The target is a galectin from Anopheles: MALMLPIFNPEMPCLGAILGGLQPGKKIIVQGTLTADRFNINLQYGPEVDPRDDTALHLSIRPGDRRIVRNTYVDQCWQDEERSGGCPISTGEPFTLEIRVKDTHYSIRFNDEKYCTFSHRMPFEMVNFIHLGAGASIDSVLETF

The starting design is a 63-residue minibinder: MSPEARRLYEALVSQLKARMQRRARAQGASAEAARLTPDDLRSVRAYARHSGIPLETIKRALR

Folding the sequences together gives this model.
Amino acid sequence: MALMLPIFNPEMPCLGAILGGLQPGKKIIVQGTLTADRFNINLQYGPEVDPRDDTALHLSIRPGDRRIVRNTYVDQCWQDEERSGGCPISTGEPFTLEIRVKDTHYSIRFNDEKYCTFSHRMPFEMVNFIHLGAGASIDSVLETF
Amino acid sequence: MSPEARRLYEALVSQLKARMQRRARAQGASAEAARLTPDDLRSVRAYARHSGIPLETIKRALR
């Protein structure tokens, strides 16, 4: 069952509904603390996770591997990974993640520092769910412009 | 503020107020004694920073 944003201290994993989809200027803000070596966040076309619905932005935060993998998931297939930039957050450390929607790309920041961009491979307007996998304790998932 | 931005902001205030009131009731306190926890305040500060809405405006709305 999907939660409505804003979400506070959810049980994990957690599915949030993005009512009205994404628009240029929209920001999703996730505050939490990593509790494992892998924590995945997915901006999806639909609520399903097994099999997972098409995913416009997959972030796989992997502090043990010192990377954050970005990808899309289309027709039950992972596409090309983007892996540059290292991992700016550590297990046990509180973090703030900002995903900002721009006309041509997502702009991703951790702890108010630019981390990367991710060019749109899929229309952002159809993104209507955010799934947060196991591997973090989440304080909040916020939505603003 | 656009209508969409106002709806998101009003949802934030409404959900935080409800959360604060539920917490106060669970501890036998009146709804008027409901207080922001440090975690709630961290969320409010993040919202203010990213939305541009002044922090004190949000705090006043939560009283």
């Amino acid at each position: 069952m999907a939660l409505m944003l804003p979400i506070f201290n959810p049980e994990m994993p957690c599915l949030g509904a993005i009512l009205g989809g994404l628009q240029p200027g929209k920001k999703i803000i996730v505050q939490g603390t990593l509790t494992a070596d892998r924590f995945n966040i997915n901006l999806q076309y639909g609520p399903e996770v097994d099999p997972r619905d098409d995913t416009a932005l997959h972030l796989s935060i992997r502090p043990g591997d010192r990377r954050i993998v970005r990808n899309t998931y289309v027709d039950q297939c992972w596409q090309d990974e983007e892996r540059s930039g290292g991992c700016p957050i550590s297990t046990g450390e509180p973090f703030t993640l900002e995903i900002r929607v721009k006309d041509t790309h997502y702009s991703i920041r951790f702890n108010d520092e630019k981390y990367c961009t991710f060019s749109h491979r899929m229309p952002f307007e159809m993104v209507n769910f955010i799934h947060l996998g196991a591997g973090a304790s989440i304080d909040s998932v916020l939505e603003t412009f | 503020m656009s209508p969409e931005a106002r709806r998101l902001y009003e949802a934030l205030v409404s959900q935080l107020k409800a959360r604060m009131q539920r917490r106060a009731r669970a501890q036998g306190a009146s709804a008027e004694a409901a207080r922001l926890t440090p975690d709630d305040l961290r969320s409010v500060r993040a919202y203010a920073r990213h939305s541009g809405i002044p922090l004190e405006t949000i705090k006043r709305a939560l009283r």

Two binder helices lie against the target's strands, around Ile29, Gln31 and Asp139 to Thr144, and against loop residues including Pro6, Phe8, Asn9 and Phe145. All structures and binding outcomes here come from computation, not measurement.

## Mutant 1

Binder Arg19 touches target Phe8 and hydrogen-bonds to Asn9; Ala46 touches target Gln31. Would you expect leucine in place of Arg19 and tryptophan in place of Ala46 to destabilise the complex?

Yes, the complex is predicted to be destabilised, so the start remains the running best. Leucine keeps only target Phe8, while tryptophan adds target Thr96 and Asp112. Binder Tyr47 loses its backbone bond to target Glu143, perhaps because the added bulk nudges its helix.

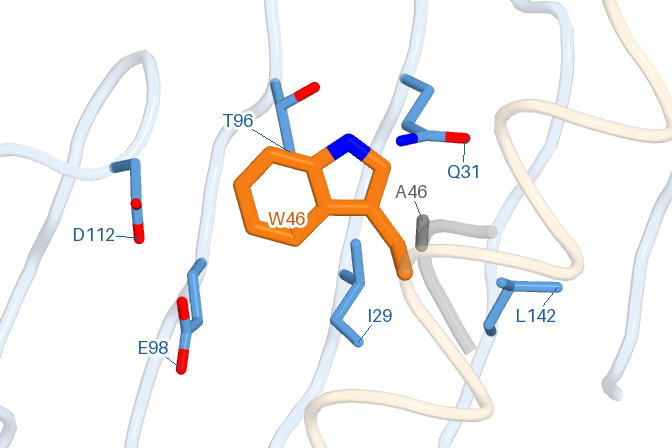
Tryptophan (orange) in place of Ala46 (gray), with target Gln31, Thr96 and Asp112 in blue. Each close-up shows one of several predicted models, with close polar atoms joined by dashes; the text goes by what most predictions agree on, which may be fewer bonds.

## Mutant 2

Binder Leu12 rests on target Pro6, and Arg19 on target Phe8 and Asn9. With serine in place of Leu12 and lysine in place of Arg19, would predicted binding be weaker or stronger?

Much weaker, by prediction. No reliable arrangement emerges; small, polar serine may leave a hydrophobic patch uncovered.

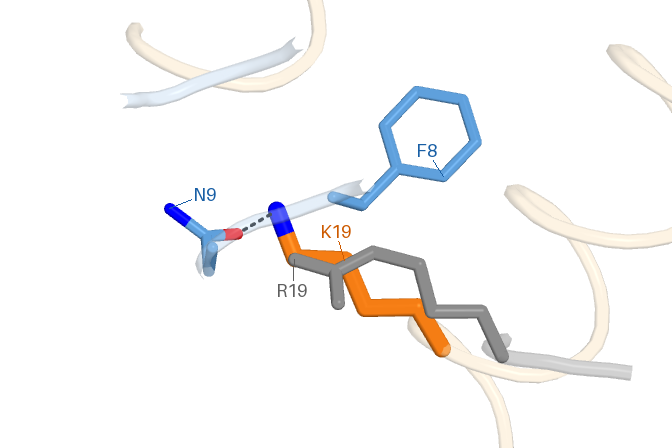
Lysine in place of Arg19, near target Phe8 and Asn9.

## Mutant 3

Binder Gln15 touches target Pro6 and bonds to its backbone; Ser51 touches target Thr144. Is predicted binding better with methionine in place of Gln15 and glutamine in place of Ser51, or not?

It is predicted to be far worse, and the binder's placement is uncertain. Methionine cannot donate that hydrogen bond, and glutamine may crowd serine's spot.

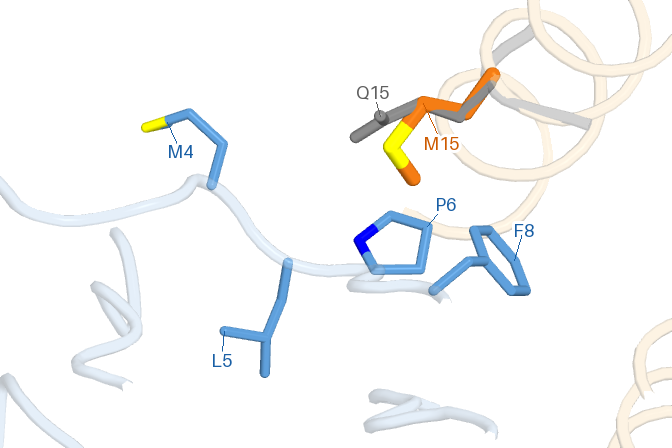
Methionine in place of Gln15, overlaid on the earlier pose near target Pro6 and Phe8.

## Mutant 4

Binder Leu16 meets target Phe8; Tyr47 lies against target Leu142 and Thr144, bonding to the latter and the Glu143 backbone. Could tyrosine in place of Leu16 and isoleucine in place of Tyr47 cost the binder some modelled grip?

Yes, the modelled grip loosens greatly, leaving no trustworthy structure. Isoleucine lacks tyrosine's reach and hydroxyl, though either mutation could be responsible.

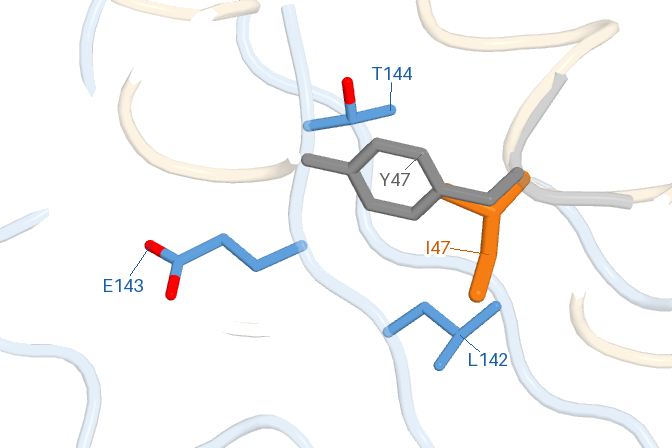
Isoleucine in place of Tyr47, overlaid on the earlier pose near target Leu142 to Thr144.

## Mutant 5

Binder Glu4 touches target Phe145; His50 contacts target Lys27 and Ile29 and bonds to Glu98. Would you predict better or worse binding with aspartate in place of Glu4 and phenylalanine in place of His50?

Far worse is the prediction, with no dependable fit. Phenylalanine's inability to hydrogen-bond to target Glu98 is a plausible cause.

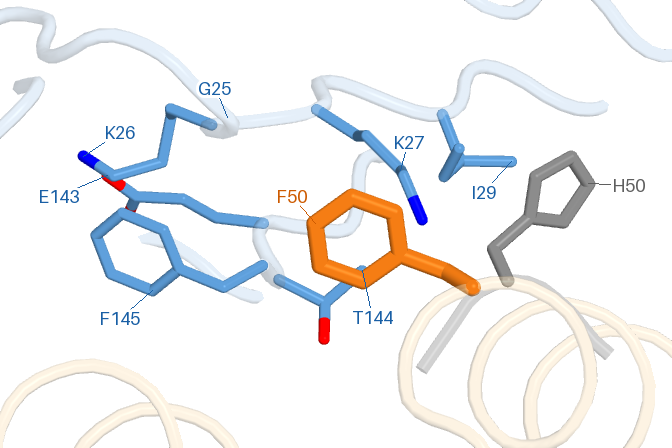
Phenylalanine in place of His50, overlaid on the earlier pose near target Lys27 and Ile29.

## Mutant 6

Binder Leu8 nestles among target Lys26, Glu143, Thr144 and Phe145; Ala46 meets target Gln31. Would you expect tyrosine in place of Leu8 and glycine in place of Ala46 to destabilise the complex?

Yes, the computed complex is severely destabilised, its geometry uncertain. Tyrosine may be too large, and glycine may weaken the helix.

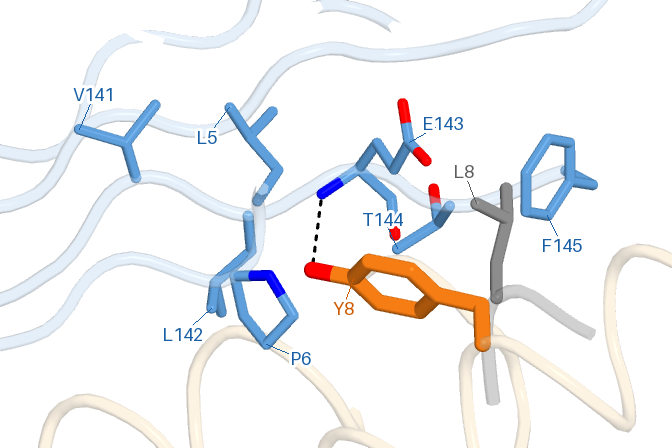
Tyrosine in place of Leu8, near target Glu143 to Phe145.

## Mutant 7

Binder Asp39 sits near target Asp139; Ser43 touches target Phe8 and bonds to Ser140. With serine in place of Asp39 and glycine in place of Ser43, would predicted binding be weaker or stronger?

Stronger, by prediction, making this the running best. Ser39 hydrogen-bonds to target Asn9 and Asp139, and the Gly43 backbone to target Gln31. Trading charge repulsion for hydrogen bonds probably helps, although neither mutation is tested alone.

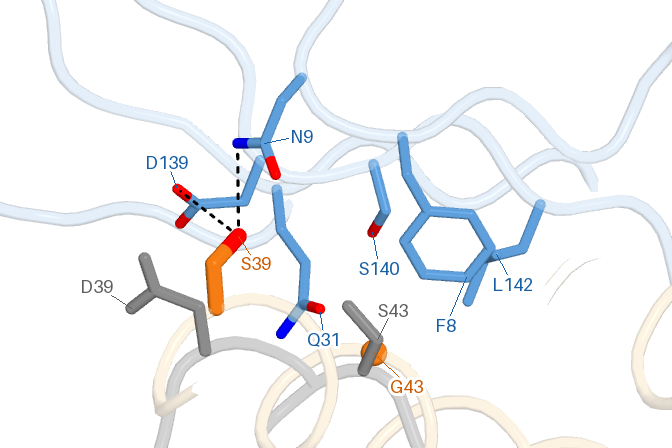
Serine in place of Asp39 and glycine in place of Ser43, near target Asn9, Gln31 and Asp139.

## Mutant 8

Binder Gln15 touches target Pro6 and Phe8, bonding to the proline's backbone; Gly43 bonds to target Gln31. Is predicted binding better with glutamate in place of Gln15 and serine in place of Gly43, or not?

Better, yes, in the prediction, and both carry forward. Glu15 keeps the packing without the bond, while Ser43 regains target Phe8 and its bond to Ser140. Those contacts and a steadier helix may outweigh the loss.

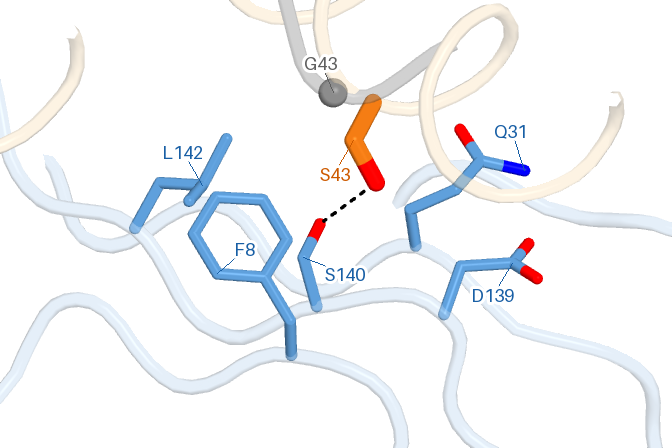
Serine in place of Gly43, near target Phe8 and Ser140.

## Mutant 9

Binder Leu8 contacts target Lys26 and Glu143 to Phe145; Ser39 bridges target Asn9 and Asp139. Could arginine in place of Leu8 and tyrosine in place of Ser39 cost some modelled grip?

Yes, the modelled grip loosens sharply, and the binder cannot be placed reliably. Arginine may bury a charge, and tyrosine probably overshoots serine's partners.

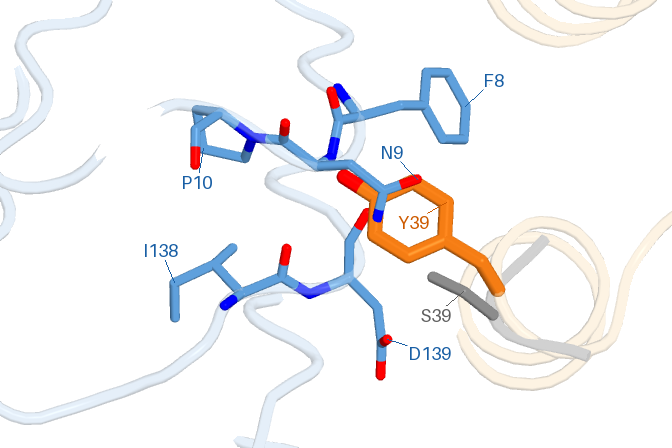
Tyrosine in place of Ser39, overlaid on the earlier pose near target Asn9 and Asp139.

## Mutant 10

Binder Glu15 touches target Pro6 and Phe8, and Arg19 target Phe8 and Asn9. Would you predict better or worse binding with alanine in place of Glu15 and valine in place of Arg19?

Much worse, as computed. The binder shifts, with Val19 against target Glu125 and Ala15 just grazing it. Shortening both side chains may leave too little holding the target's Phe8 loop.

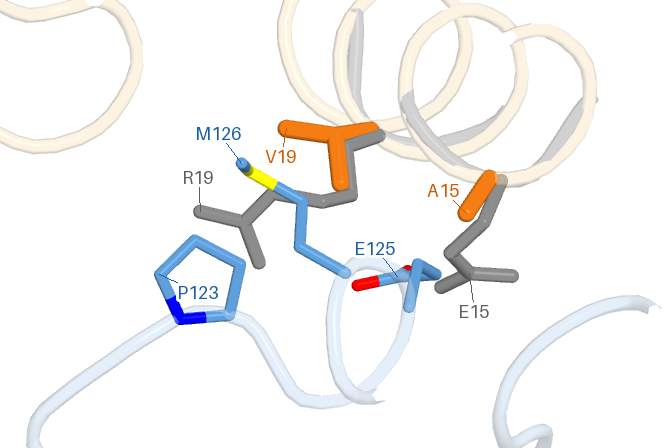
Alanine in place of Glu15 and valine in place of Arg19 near target Glu125, with the old binder overlaid on the new pose.

## Mutant 11

Binder Glu15 lies on target Pro6 and Phe8; Ser43 touches target Phe8 and bonds to Ser140. Would you expect aspartate in place of Glu15 and alanine in place of Ser43 to destabilise the complex?

Yes, marked destabilisation is predicted. Shorter Asp15 misses target Phe8, Ala43 loses the bond to target Ser140, and binder Ser39 releases target Asp139. These losses probably add up.

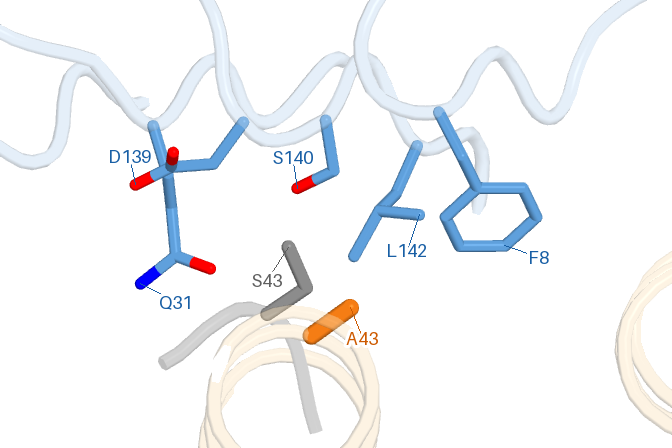
Alanine in place of Ser43, near target Phe8 and Ser140.

## Mutant 12

Binder Leu8 and Tyr47 together cover target Leu142 to Phe145. With phenylalanine in place of Leu8 and arginine in place of Tyr47, would predicted binding be weaker or stronger?

Far weaker, by prediction, with no credible arrangement. A rigid ring may not fit leucine's space, and flexible, charged arginine may replace tyrosine poorly.

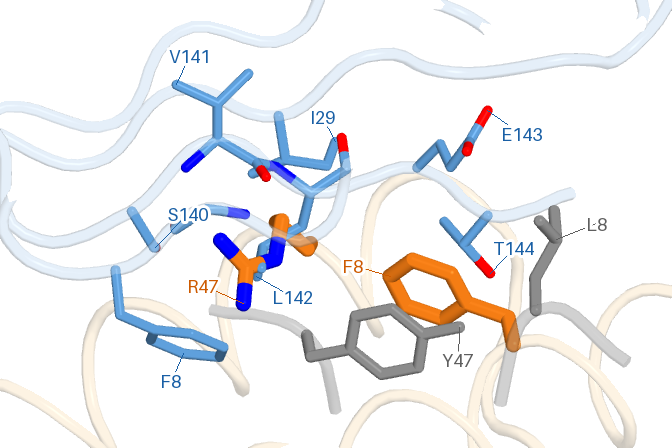
Phenylalanine in place of Leu8 and arginine in place of Tyr47, overlaid on the earlier pose near target Leu142 to Thr144.

## Mutant 13

Binder Ala5 touches target Phe145; Ser43 contacts target Phe8 and Ser140. Is predicted binding better with threonine in place of Ala5 and alanine in place of Ser43, or not?

No, it is predicted to be worse. Thr5 only brushes target Phe145, and Ala43 trades target Ser140 for a backbone bond to Gln31. Binder Ser39 again releases target Asp139, suggesting that the Ser43 hydroxyl supports neighbouring contacts.

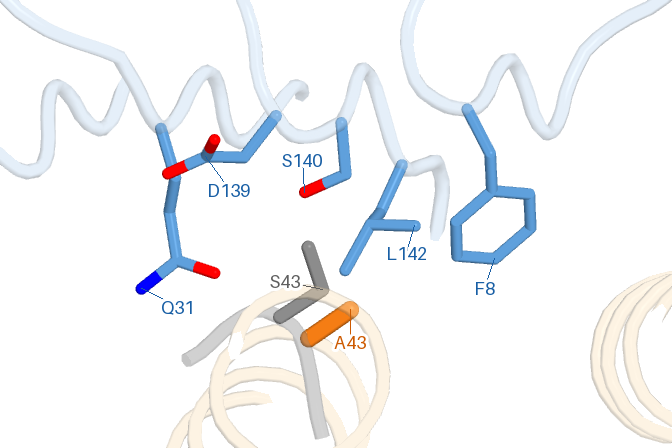
Alanine in place of Ser43, near target Gln31 and Ser140.

## Mutant 14

Binder Arg19 and Ser43 both touch target Phe8, bonding to target Asn9 and Ser140 respectively. Could tyrosine in place of Arg19 and isoleucine in place of Ser43 cost some modelled grip?

Yes, the modelled grip loosens considerably. Both keep their neighbours, and isoleucine adds target Leu142, but both hydrogen bonds vanish, as does binder Ser39's to target Asn9. Extra packing apparently cannot compensate.

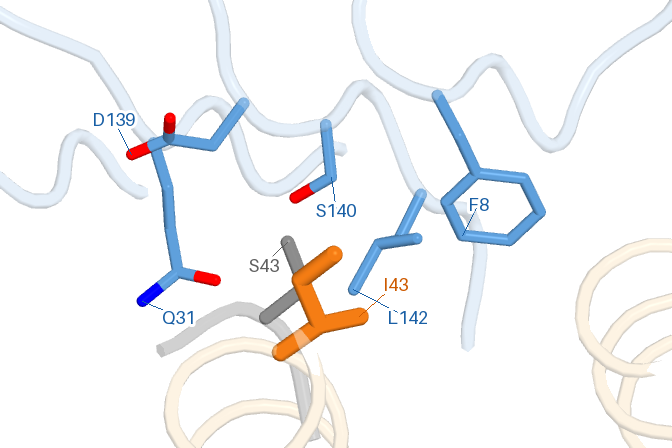
Isoleucine in place of Ser43, near target Phe8, Ser140 and Leu142.

## Mutant 15

Binder Ser39 bonds to target Asn9 and Asp139; His50 contacts target Lys27, Ile29, Thr96 and Glu98. Would you predict better or worse binding with histidine in place of Ser39 and asparagine in place of His50?

Far worse, as computed, with the placement unresolved. Histidine may crowd position 39, while asparagine may lack the reach needed at 50.

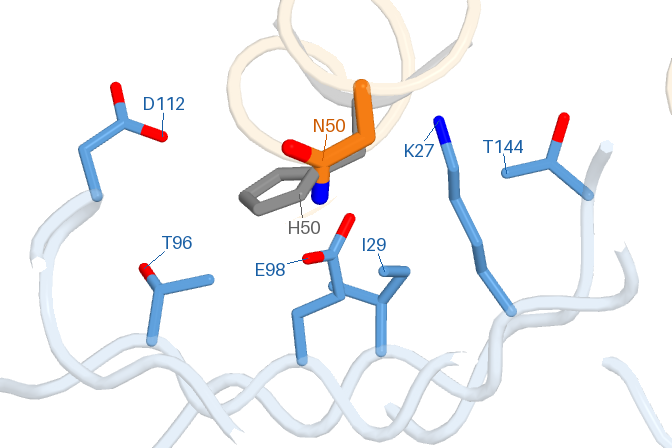
Asparagine in place of His50, overlaid on the earlier pose near target Ile29 and Glu98.

## Mutant 16

Binder Leu12 touches target Phe8 and Leu142; Arg19 contacts target Phe8 and Asn9. Would you expect phenylalanine in place of Leu12 and valine in place of Arg19 to destabilise the complex?

No, the complex is predicted to be stabilised, and this becomes the running best. Phe12 keeps leucine's partners, while Val19 retains only target Phe8. The ring may fill this hydrophobic patch more fully. Valine also appears in mutant 10, so the accompanying mutation seems to matter.

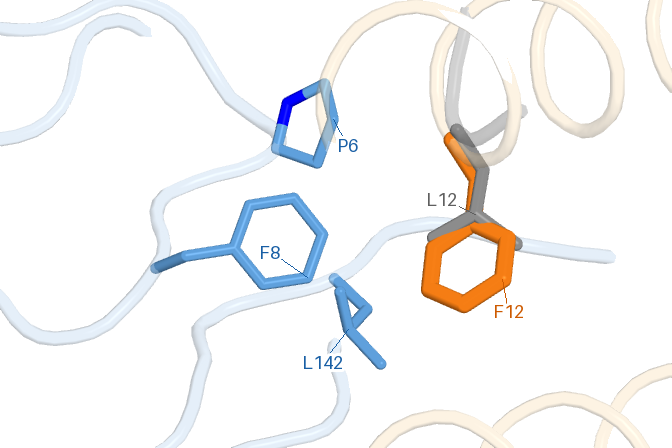
Phenylalanine in place of Leu12, near target Phe8 and Leu142.

## Mutant 17

Binder Ala11 grazes target Pro6; Ser39 bonds to target Asn9 and Asp139. With leucine in place of Ala11 and glutamate in place of Ser39, would predicted binding be weaker or stronger?

Much weaker, by prediction, and no convincing complex forms. Glutamate probably revives the repulsion with target Asp139, though leucine could contribute.

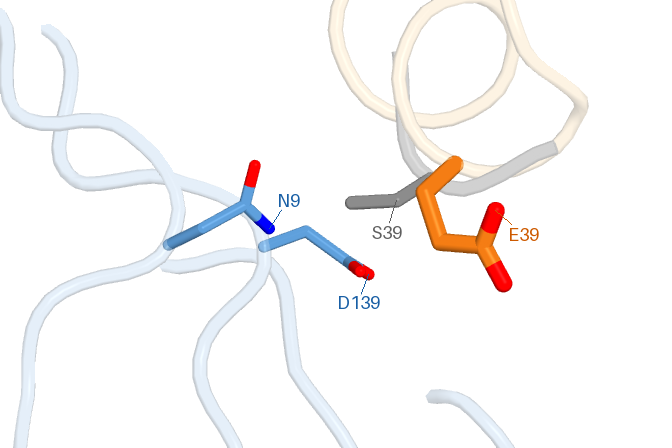
Glutamate in place of Ser39, overlaid on the earlier pose near target Asn9 and Asp139.

## Mutant 18

Binder Glu4 rests on target Phe145; Ala11 scarcely reaches target Pro6. Is predicted binding better with alanine in place of Glu4 and glycine in place of Ala11, or not?

It is predicted to be about the same, so the running best stands. Both contacts persist, suggesting that neither glutamate's charge nor the methyl at 11 contributes much.

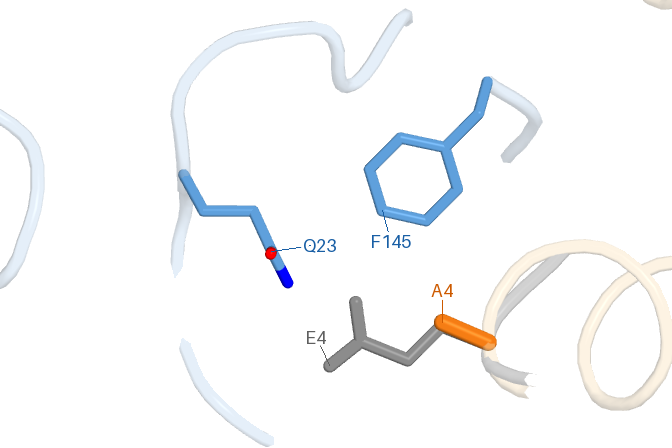
Alanine in place of Glu4, near target Gln23 and Phe145.

## What the target wants

The overall best is mutant 16, predicted to bind far better than the start, with phenylalanine in place of Leu12, glutamate in place of Gln15, valine in place of Arg19 and serine in place of Asp39: MSPEARRLYEAFVSELKAVMQRRARAQGASAEAARLTPSDLRSVRAYARHSGIPLETIKRALR

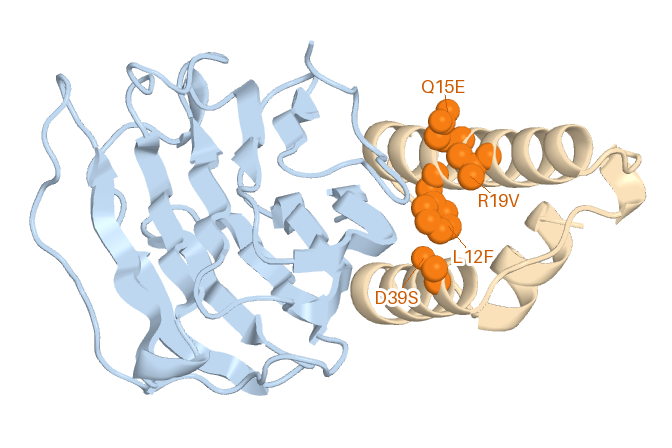
The final complex, with the target pale blue, the binder pale orange and side chains that differ from the start as orange spheres.

On the binder's first helix, the predictions favor close packing: Leu8 against target Glu143 to Phe145, and Phe12, Leu16, Val19 and the long side chain of Glu15 around target Phe8.

On the second, they favor small hydroxyl side chains at 39 and 43 for target Asn9, Asp139 and Ser140. They also favor rings that both pack and hydrogen-bond: Tyr47 along target Leu142 to Thr144, and His50 by target Ile29 and Glu98. Binder Arg42 and Arg49, never varied, form salt bridges with target Asp139 and Asp112.

Because mutations come in pairs, individual effects remain inferences. Still, the predictions argue against negative charge or bulk at binder position 39, aromatic rings or arginine at 8, short side chains at 12 or 15, alanine or isoleucine at 43, and replacing Tyr47 or His50.